Engineer: The target is an HPr family phosphocarrier protein: MTVTATLNICNTRGLHARASAKFVKLASSFESEIHVTRDGVTVDARSIMGLLMLGAGIGCSIDVSAEGPDAEEAMEALTDLVARKFDEDQ

The starting nanobody, numbered sequentially along its chain, is: ELQLVESGGGLVQAGGSLTVSCAASGFTVSSAFMHWSRQAPGKERELVATIARRGRTYYADTVKGRFTISRDNAKNTLYLQMNSLKPEDTAMYYCARLDSPYNPEIYWGQGTQVTVSG

Predicted complex (target, then binder):
Amino acid sequence: MTVTATLNICNTRGLHARASAKFVKLASSFESEIHVTRDGVTVDARSIMGLLMLGAGIGCSIDVSAEGPDAEEAMEALTDLVARKFDEDQ
Amino acid sequence: ELQLVESGGGLVQAGGSLTVSCAASGFTVSSAFMHWSRQAPGKERELVATIARRGRTYYADTVKGRFTISRDNAKNTLYLQMNSLKPEDTAMYYCARLDSPYNPEIYWGQGTQVTVSG
């Protein structure tokens, strides 16, 4: 099963090291393969260096794909994390 | 229309237990991705627990084994049972609902205060 969504980065610091670490930790808890694409560059969601290289700041969009038995649950969780601004105040 | 109302917070001794509730209206709790988060003064907000539409649960490491998220579909209510409470659990506890992956909007309750004295 493959699920895709476009997530809008809404925390001030964007997909910086701490936010990327939270994204990696959450993505790694699912069995599905998860990939993140920005501006034609696709990285594995389990690669903190990959996520950092995307350079996604506030207002940027990232395209997330999840493929596997828990793909819908993975997408819900990742969408929630981004919508919560990675638990940052701003 | 769509509302989340937390209740059940209060003062509790360290080692004690408390259950907080979140009454939902305007949607069905069993059809939504929901979570509890908490924030202490001067601290960043912390995810505490999630429950997915299909019932899969997740717990932050800081509460795993002590807290249980659950829902009662008949009462349309989300719960957080908190056991073995510590002073570090003192925070405002918020109920939240994620709309959907296609319209990612979070609806937050007003919060209920939990204070653990030790």

Analyst: Every structure and binding effect here is a computed prediction, not a measurement.

Engineer: Does p.Tyr58Leu in the binder's CDR2 strengthen or weaken the complex?

Analyst: It is predicted to strengthen it. Tyr58 grazes target Lys25, while leucine brushes target Leu26 and Phe30, plausibly better company for a hydrophobic side chain. Binder Arg45 also gains a salt bridge to target Asp87. This becomes the working design.

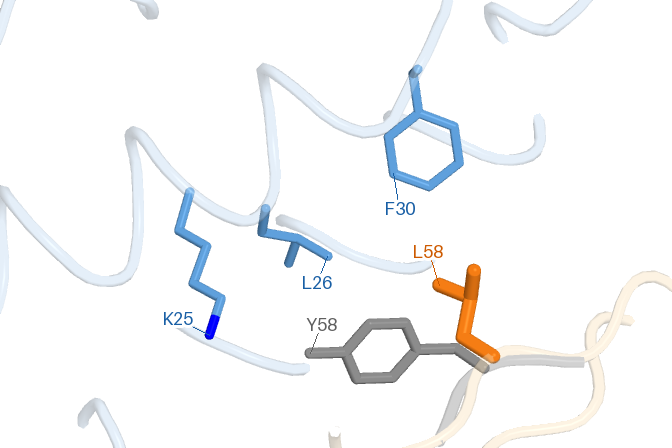
The p.Tyr58Leu swap, old side chain gray and new orange, with target Lys25, Leu26 and Phe30 in blue. These views use one predicted model apiece and draw its polar contacts as dashes; the description keeps to bonds found in a majority of the models.

Engineer: What's the verdict on p.Phe33Met, p.Ala52Ser and p.Ile106Leu together?

Analyst: Unfavorable: weaker predicted binding, so none stays. Binder positions 33 and 106 keep their partners, and Ser52 adds a hydrogen bond to target Glu73, but the bridge to target Asp87 goes. No single swap can be blamed.

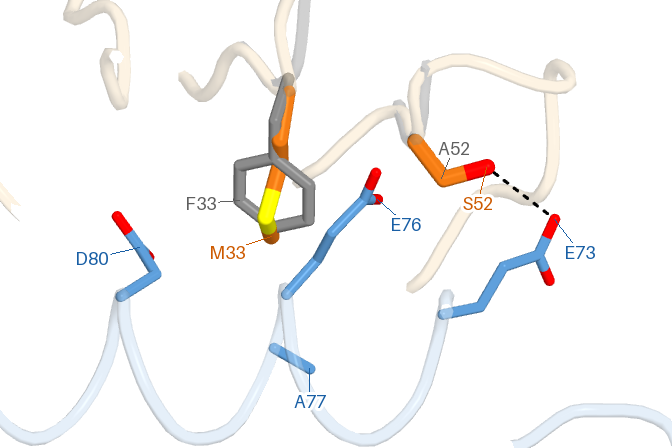
The p.Phe33Met and p.Ala52Ser swaps beside target Glu73, Glu76, Ala77 and Asp80.

Engineer: Stronger or weaker with p.Phe33Tyr, p.Arg56His and p.Ile106Lys?

Analyst: Far weaker in the prediction, with no reliable bound arrangement. In the working design, Phe33 in CDR1 rests on target Glu76, Ala77 and Asp80, Arg56 pairs with target Asp70 and Glu73, and Ile106 in CDR3 meets target Ala83 and Arg84. Lysine might repel that Arg84.

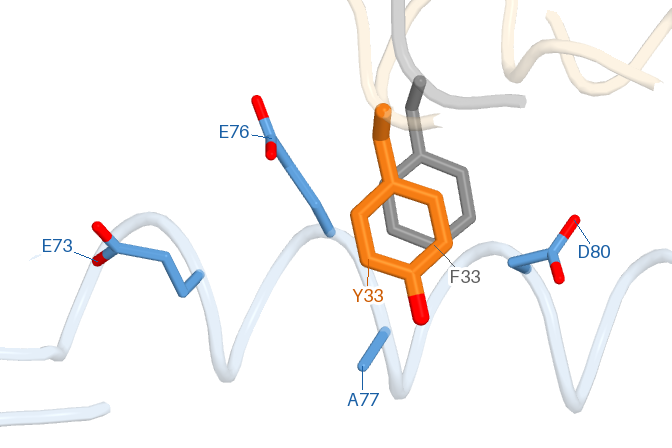
The p.Phe33Tyr swap near target Glu76, Ala77 and Asp80.

Engineer: How would binding shift with p.Arg56Tyr and p.Ile106Ala?

Analyst: It would likely weaken sharply. The new contacts are uncertain, but tyrosine lacks the charge for binder Arg56's salt bridges, and alanine offers less surface to target Ala83 and Arg84.

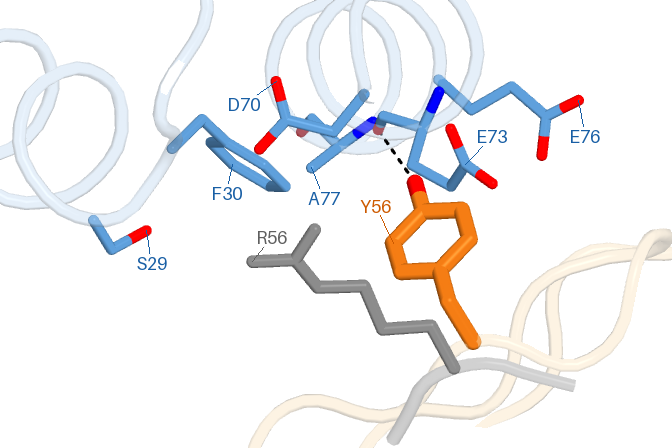
The p.Arg56Tyr swap with target Phe30, Asp70 and Glu73.

Engineer: Do p.Arg53Asn and p.Leu58Tyr sacrifice binding strength?

Analyst: Yes, a large loss is predicted, and the binder has no dependable placement. Tyr58 allows a defined complex in the starting design, so suspicion falls on removing binder Arg53's salt bridge to target Glu76.

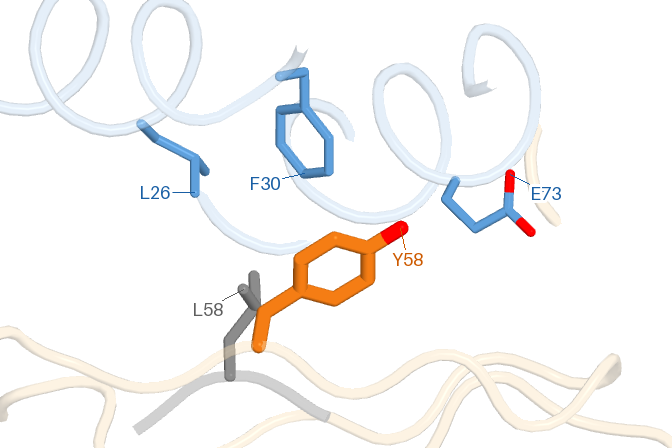
The p.Leu58Tyr swap beside target Leu26, Phe30 and Glu73.

Engineer: Would p.Leu98Ile bind less well than the working design?

Analyst: Yes, less well, by prediction. Both isomers lie against target Thr79 and Asp80, but the Asp87 bridge disappears and binder Glu44 nears the like-charged target Asp89. Branching closer to the backbone may fit this helix less comfortably.

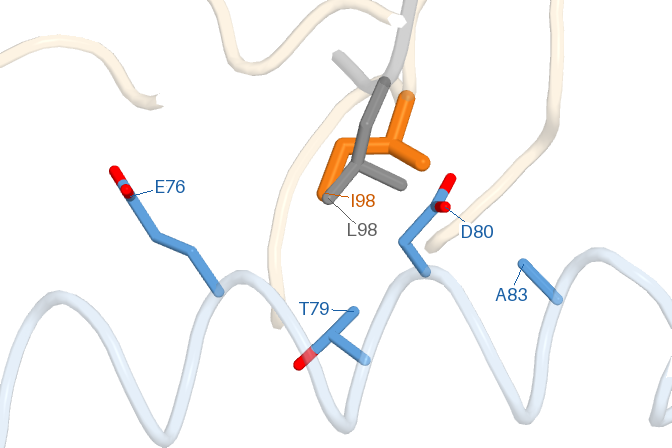
The p.Leu98Ile swap against target Thr79 and Asp80.

Engineer: Do p.Phe33Lys and p.Arg56Leu strengthen or weaken the complex?

Analyst: They are expected to weaken it greatly, and no trustworthy complex emerges. The binder gives up both an aromatic ring against the target helix and a charge facing target Asp70 and Glu73. Either could matter.

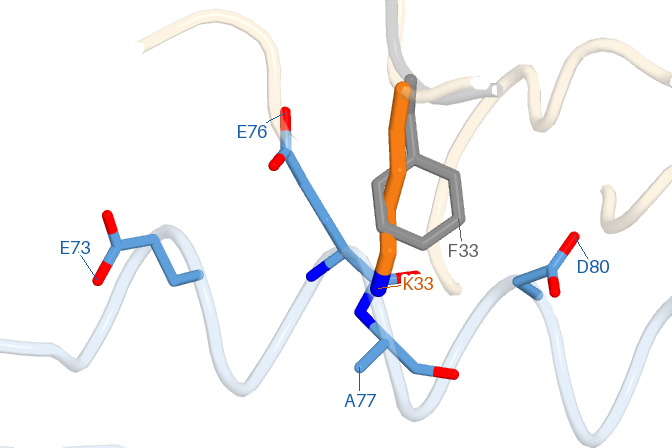
The p.Phe33Lys swap, overlaid on the earlier design's pose, with target Glu76, Ala77 and Asp80.

Engineer: What's the verdict on p.Ser100Asp?

Analyst: Indifferent: no real predicted change. Neither residue at this CDR3 position holds a lasting target contact, which probably explains it. The working design keeps serine.

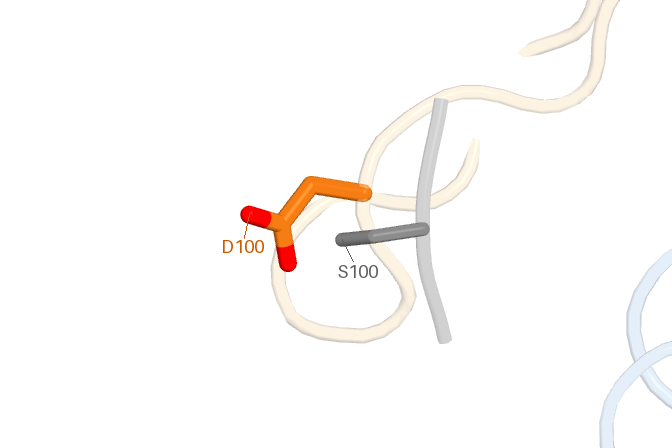
The p.Ser100Asp swap, with no target residue close enough to draw.

Engineer: Stronger or weaker with p.Leu98Tyr?

Analyst: Weaker, as modelled. Tyrosine keeps target Thr79 and Asp80 and reaches Ala83, but binder His35 loses its hydrogen bond to Asp80, and the Asp87 bridge goes. As with isoleucine, a different shape seems to disturb contacts elsewhere.

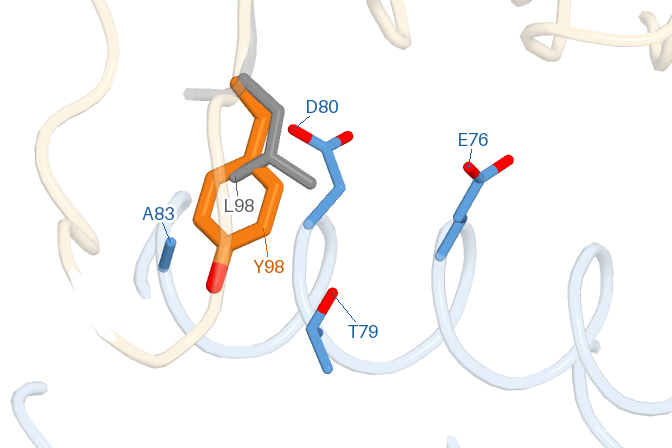
The p.Leu98Tyr swap beside target Thr79, Asp80 and Ala83.

Engineer: How would binding shift with p.Thr57Ile and p.Pro104Ala?

Analyst: It would probably strengthen, and both join the working design. Pro104 only skims the target, whereas alanine settles against its Val82 and Ala83. Binder Leu98 and Pro101 also gain contact with target Glu76. Position 57 has no stable contact either way, though it could contribute indirectly. The Asp87 bridge is lost here too, so that loss alone need not mean a setback.

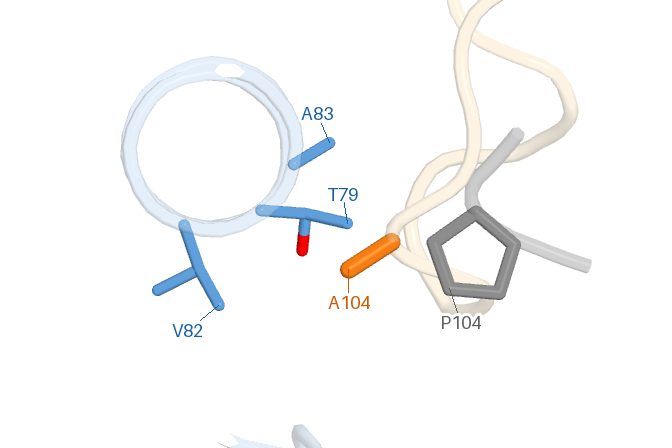
The p.Pro104Ala swap with target Thr79, Val82 and Ala83.

Engineer: Do p.Arg56Lys, p.Pro101Ile and p.Tyr102Ser sacrifice strength?

Analyst: No, predicted strength improves, and all three carry forward. Lys56 still lies against target Phe30 and Glu73, without arginine's salt bridges. Ile101 covers target Met75 as well as Glu76, while Ser102 gives up tyrosine's contacts with target Ala5 and Met75. New bridges may compensate: binder Arg45, Arg53 and Arg54 reach target Asp87, Glu72 and Glu73, respectively.

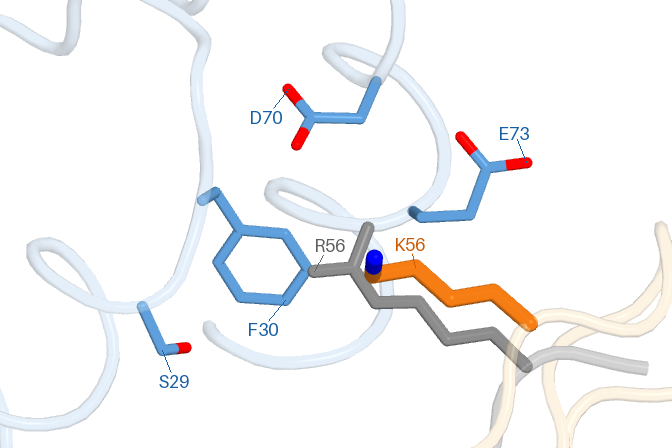
The p.Arg56Lys swap near target Ser29, Phe30, Asp70 and Glu73.

Engineer: Would a variant with p.Arg53Asn, p.Lys56Asn and p.Ile106Asn bind less well?

Analyst: Yes, far less well in the prediction, which cannot place it reliably. Small, neutral, polar asparagines plausibly replace neither the positive charges facing the target's acidic patch nor the hydrophobic contact with its Ala83.

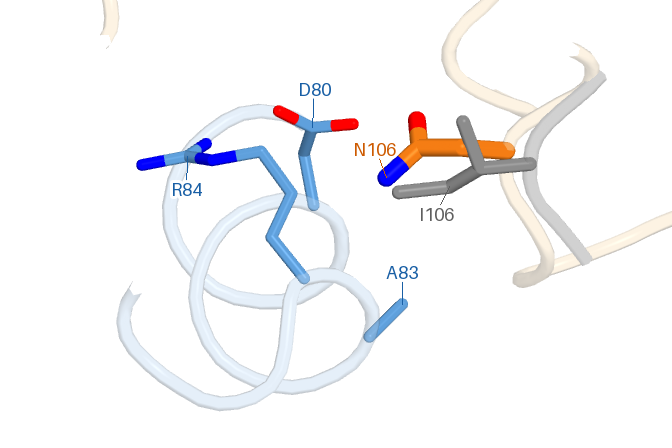
The p.Ile106Asn swap, overlaid on the earlier design's pose, with target Asp80, Ala83 and Arg84.

Engineer: Does p.Ala104Lys strengthen or weaken the complex?

Analyst: Neither, as computed. Alanine now only grazes the target. Lysine reaches its Leu7 and Thr79, but binder Ile101 loses target Met75 and Glu76, perhaps an even trade. Alanine stays.

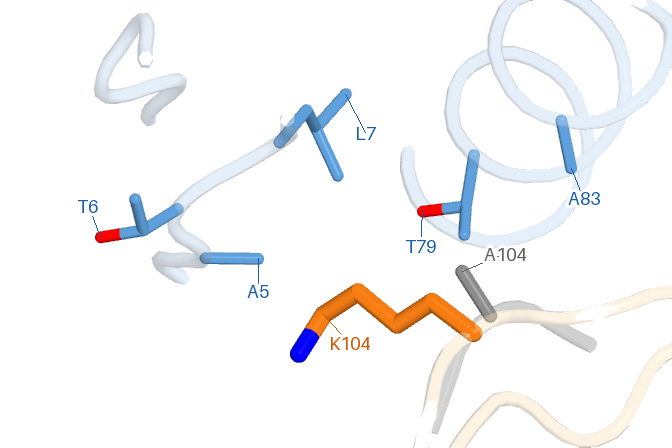
The p.Ala104Lys swap beside target Leu7, Thr79 and Ala83.

Engineer: What's the verdict on p.Arg53Lys, p.Ile101Leu and p.Ile106His?

Analyst: Very unfavorable: much weaker predicted binding. Lys53 bridges to target Glu76 but no longer Glu72, and Leu101 makes no lasting contact. His106 hydrogen-bonds to target Asp80 while binder His35 stops doing so. The framework also loses its Asp87 bridge and Trp108's contact with target Arg84. This round cannot separate those effects.

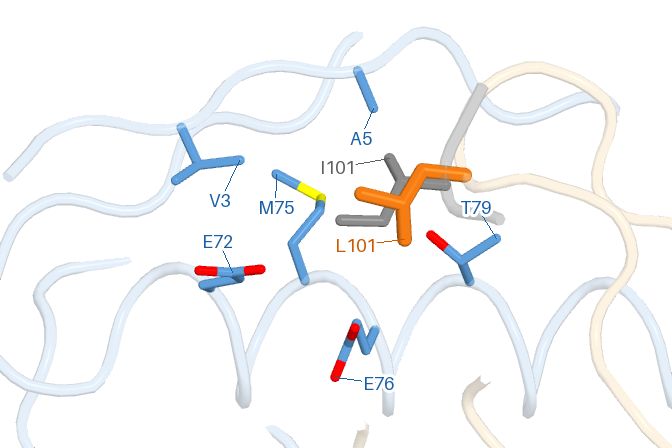
The p.Ile101Leu swap near target Met75, Glu76 and Thr79.

Engineer: Stronger or weaker with p.Leu58His and p.Ile101Leu?

Analyst: Predicted weaker. Leu101 keeps target Met75 and Glu76 this time and adds Thr79, but binder positions 58 and 56 both lose target Phe30. The more polar histidine may suit that ring poorly, though neither swap is isolated.

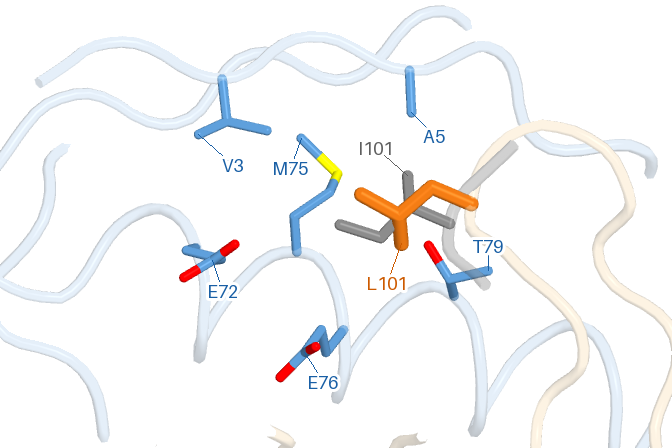
The p.Ile101Leu swap with target Met75, Glu76 and Thr79.

Engineer: How would binding shift with p.Ala52Asn and p.Lys56Met?

Analyst: It would likely weaken. Asn52 hydrogen-bonds to target Glu76, which alanine only brushes, but binder Arg53 stops resting against that glutamate. Met56 keeps lysine's contacts without its charge. Crowding or reduced attraction to the acidic patch could be responsible.

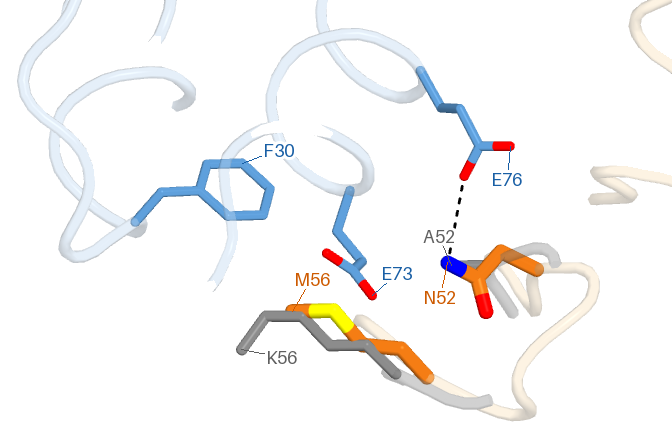
The p.Lys56Met and p.Ala52Asn swaps beside target Phe30, Glu73 and Glu76.

Engineer: Do p.Phe33Lys and p.Arg53Gly sacrifice strength?

Analyst: Yes, heavily, according to the prediction, and the bound geometry is uncertain. Glycine cannot replace Arg53's bridges to target Glu72 and Glu76, and lysine probably substitutes poorly for Phe33's flat ring.

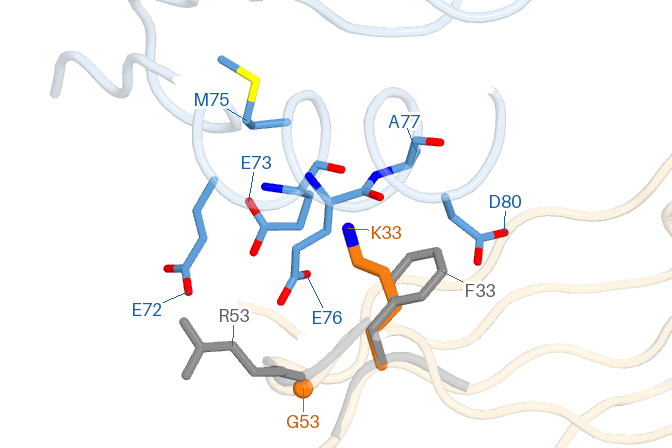
The p.Phe33Lys and p.Arg53Gly swaps, overlaid on the earlier design's pose, with target Glu72, Glu76, Ala77 and Asp80.

Engineer: Which design ranks highest overall?

Analyst: The one carrying p.Arg56Lys, p.Thr57Ile, p.Tyr58Leu, p.Pro101Ile, p.Tyr102Ser and p.Pro104Ala. It is predicted to bind far better than the start, with a confidently modelled interface: ELQLVESGGGLVQAGGSLTVSCAASGFTVSSAFMHWSRQAPGKERELVATIARRGKILYADTVKGRFTISRDNAKNTLYLQMNSLKPEDTAMYYCARLDSISNAEIYWGQGTQVTVSG

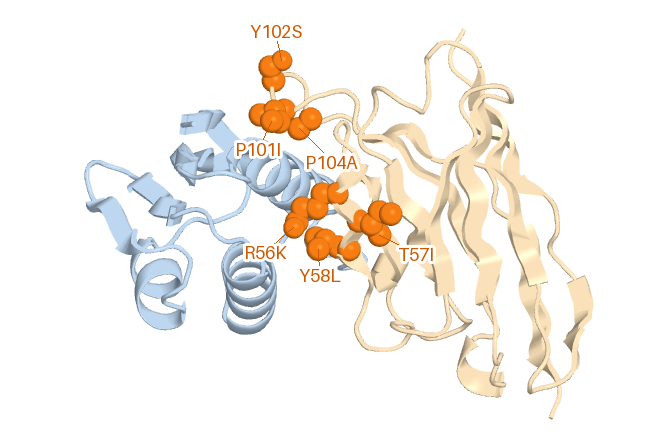
The final complex, target pale blue and binder pale orange, with side chains that differ from the start as orange spheres.

Engineer: What does this target want from a binder?

Analyst: The predictions favor a positive CDR2, with Arg53, Arg54 and Lys56 facing target Glu72, Glu73 and Glu76. They also favor hydrophobic side chains along that helix, namely binder Phe33, Leu98, Ile101 and Ile106, plus Leu58 against target Phe30. Binder His35 supplies a hydrogen bond to target Asp80. In the framework, Leu47 and Trp108 meet target Arg84, while Glu44, Arg45 and Asp61 pair with target Arg18, Asp87 and Lys25.

Binder position 100 tolerates aspartate, and 104 lysine. The predictions argue against isoleucine or tyrosine at 98, removing the charge at 53 or 56, and replacing Phe33 or Ile106, although only the swaps at 98 appear alone. An added hydrogen bond or contact is no assurance of improvement when existing ones are displaced.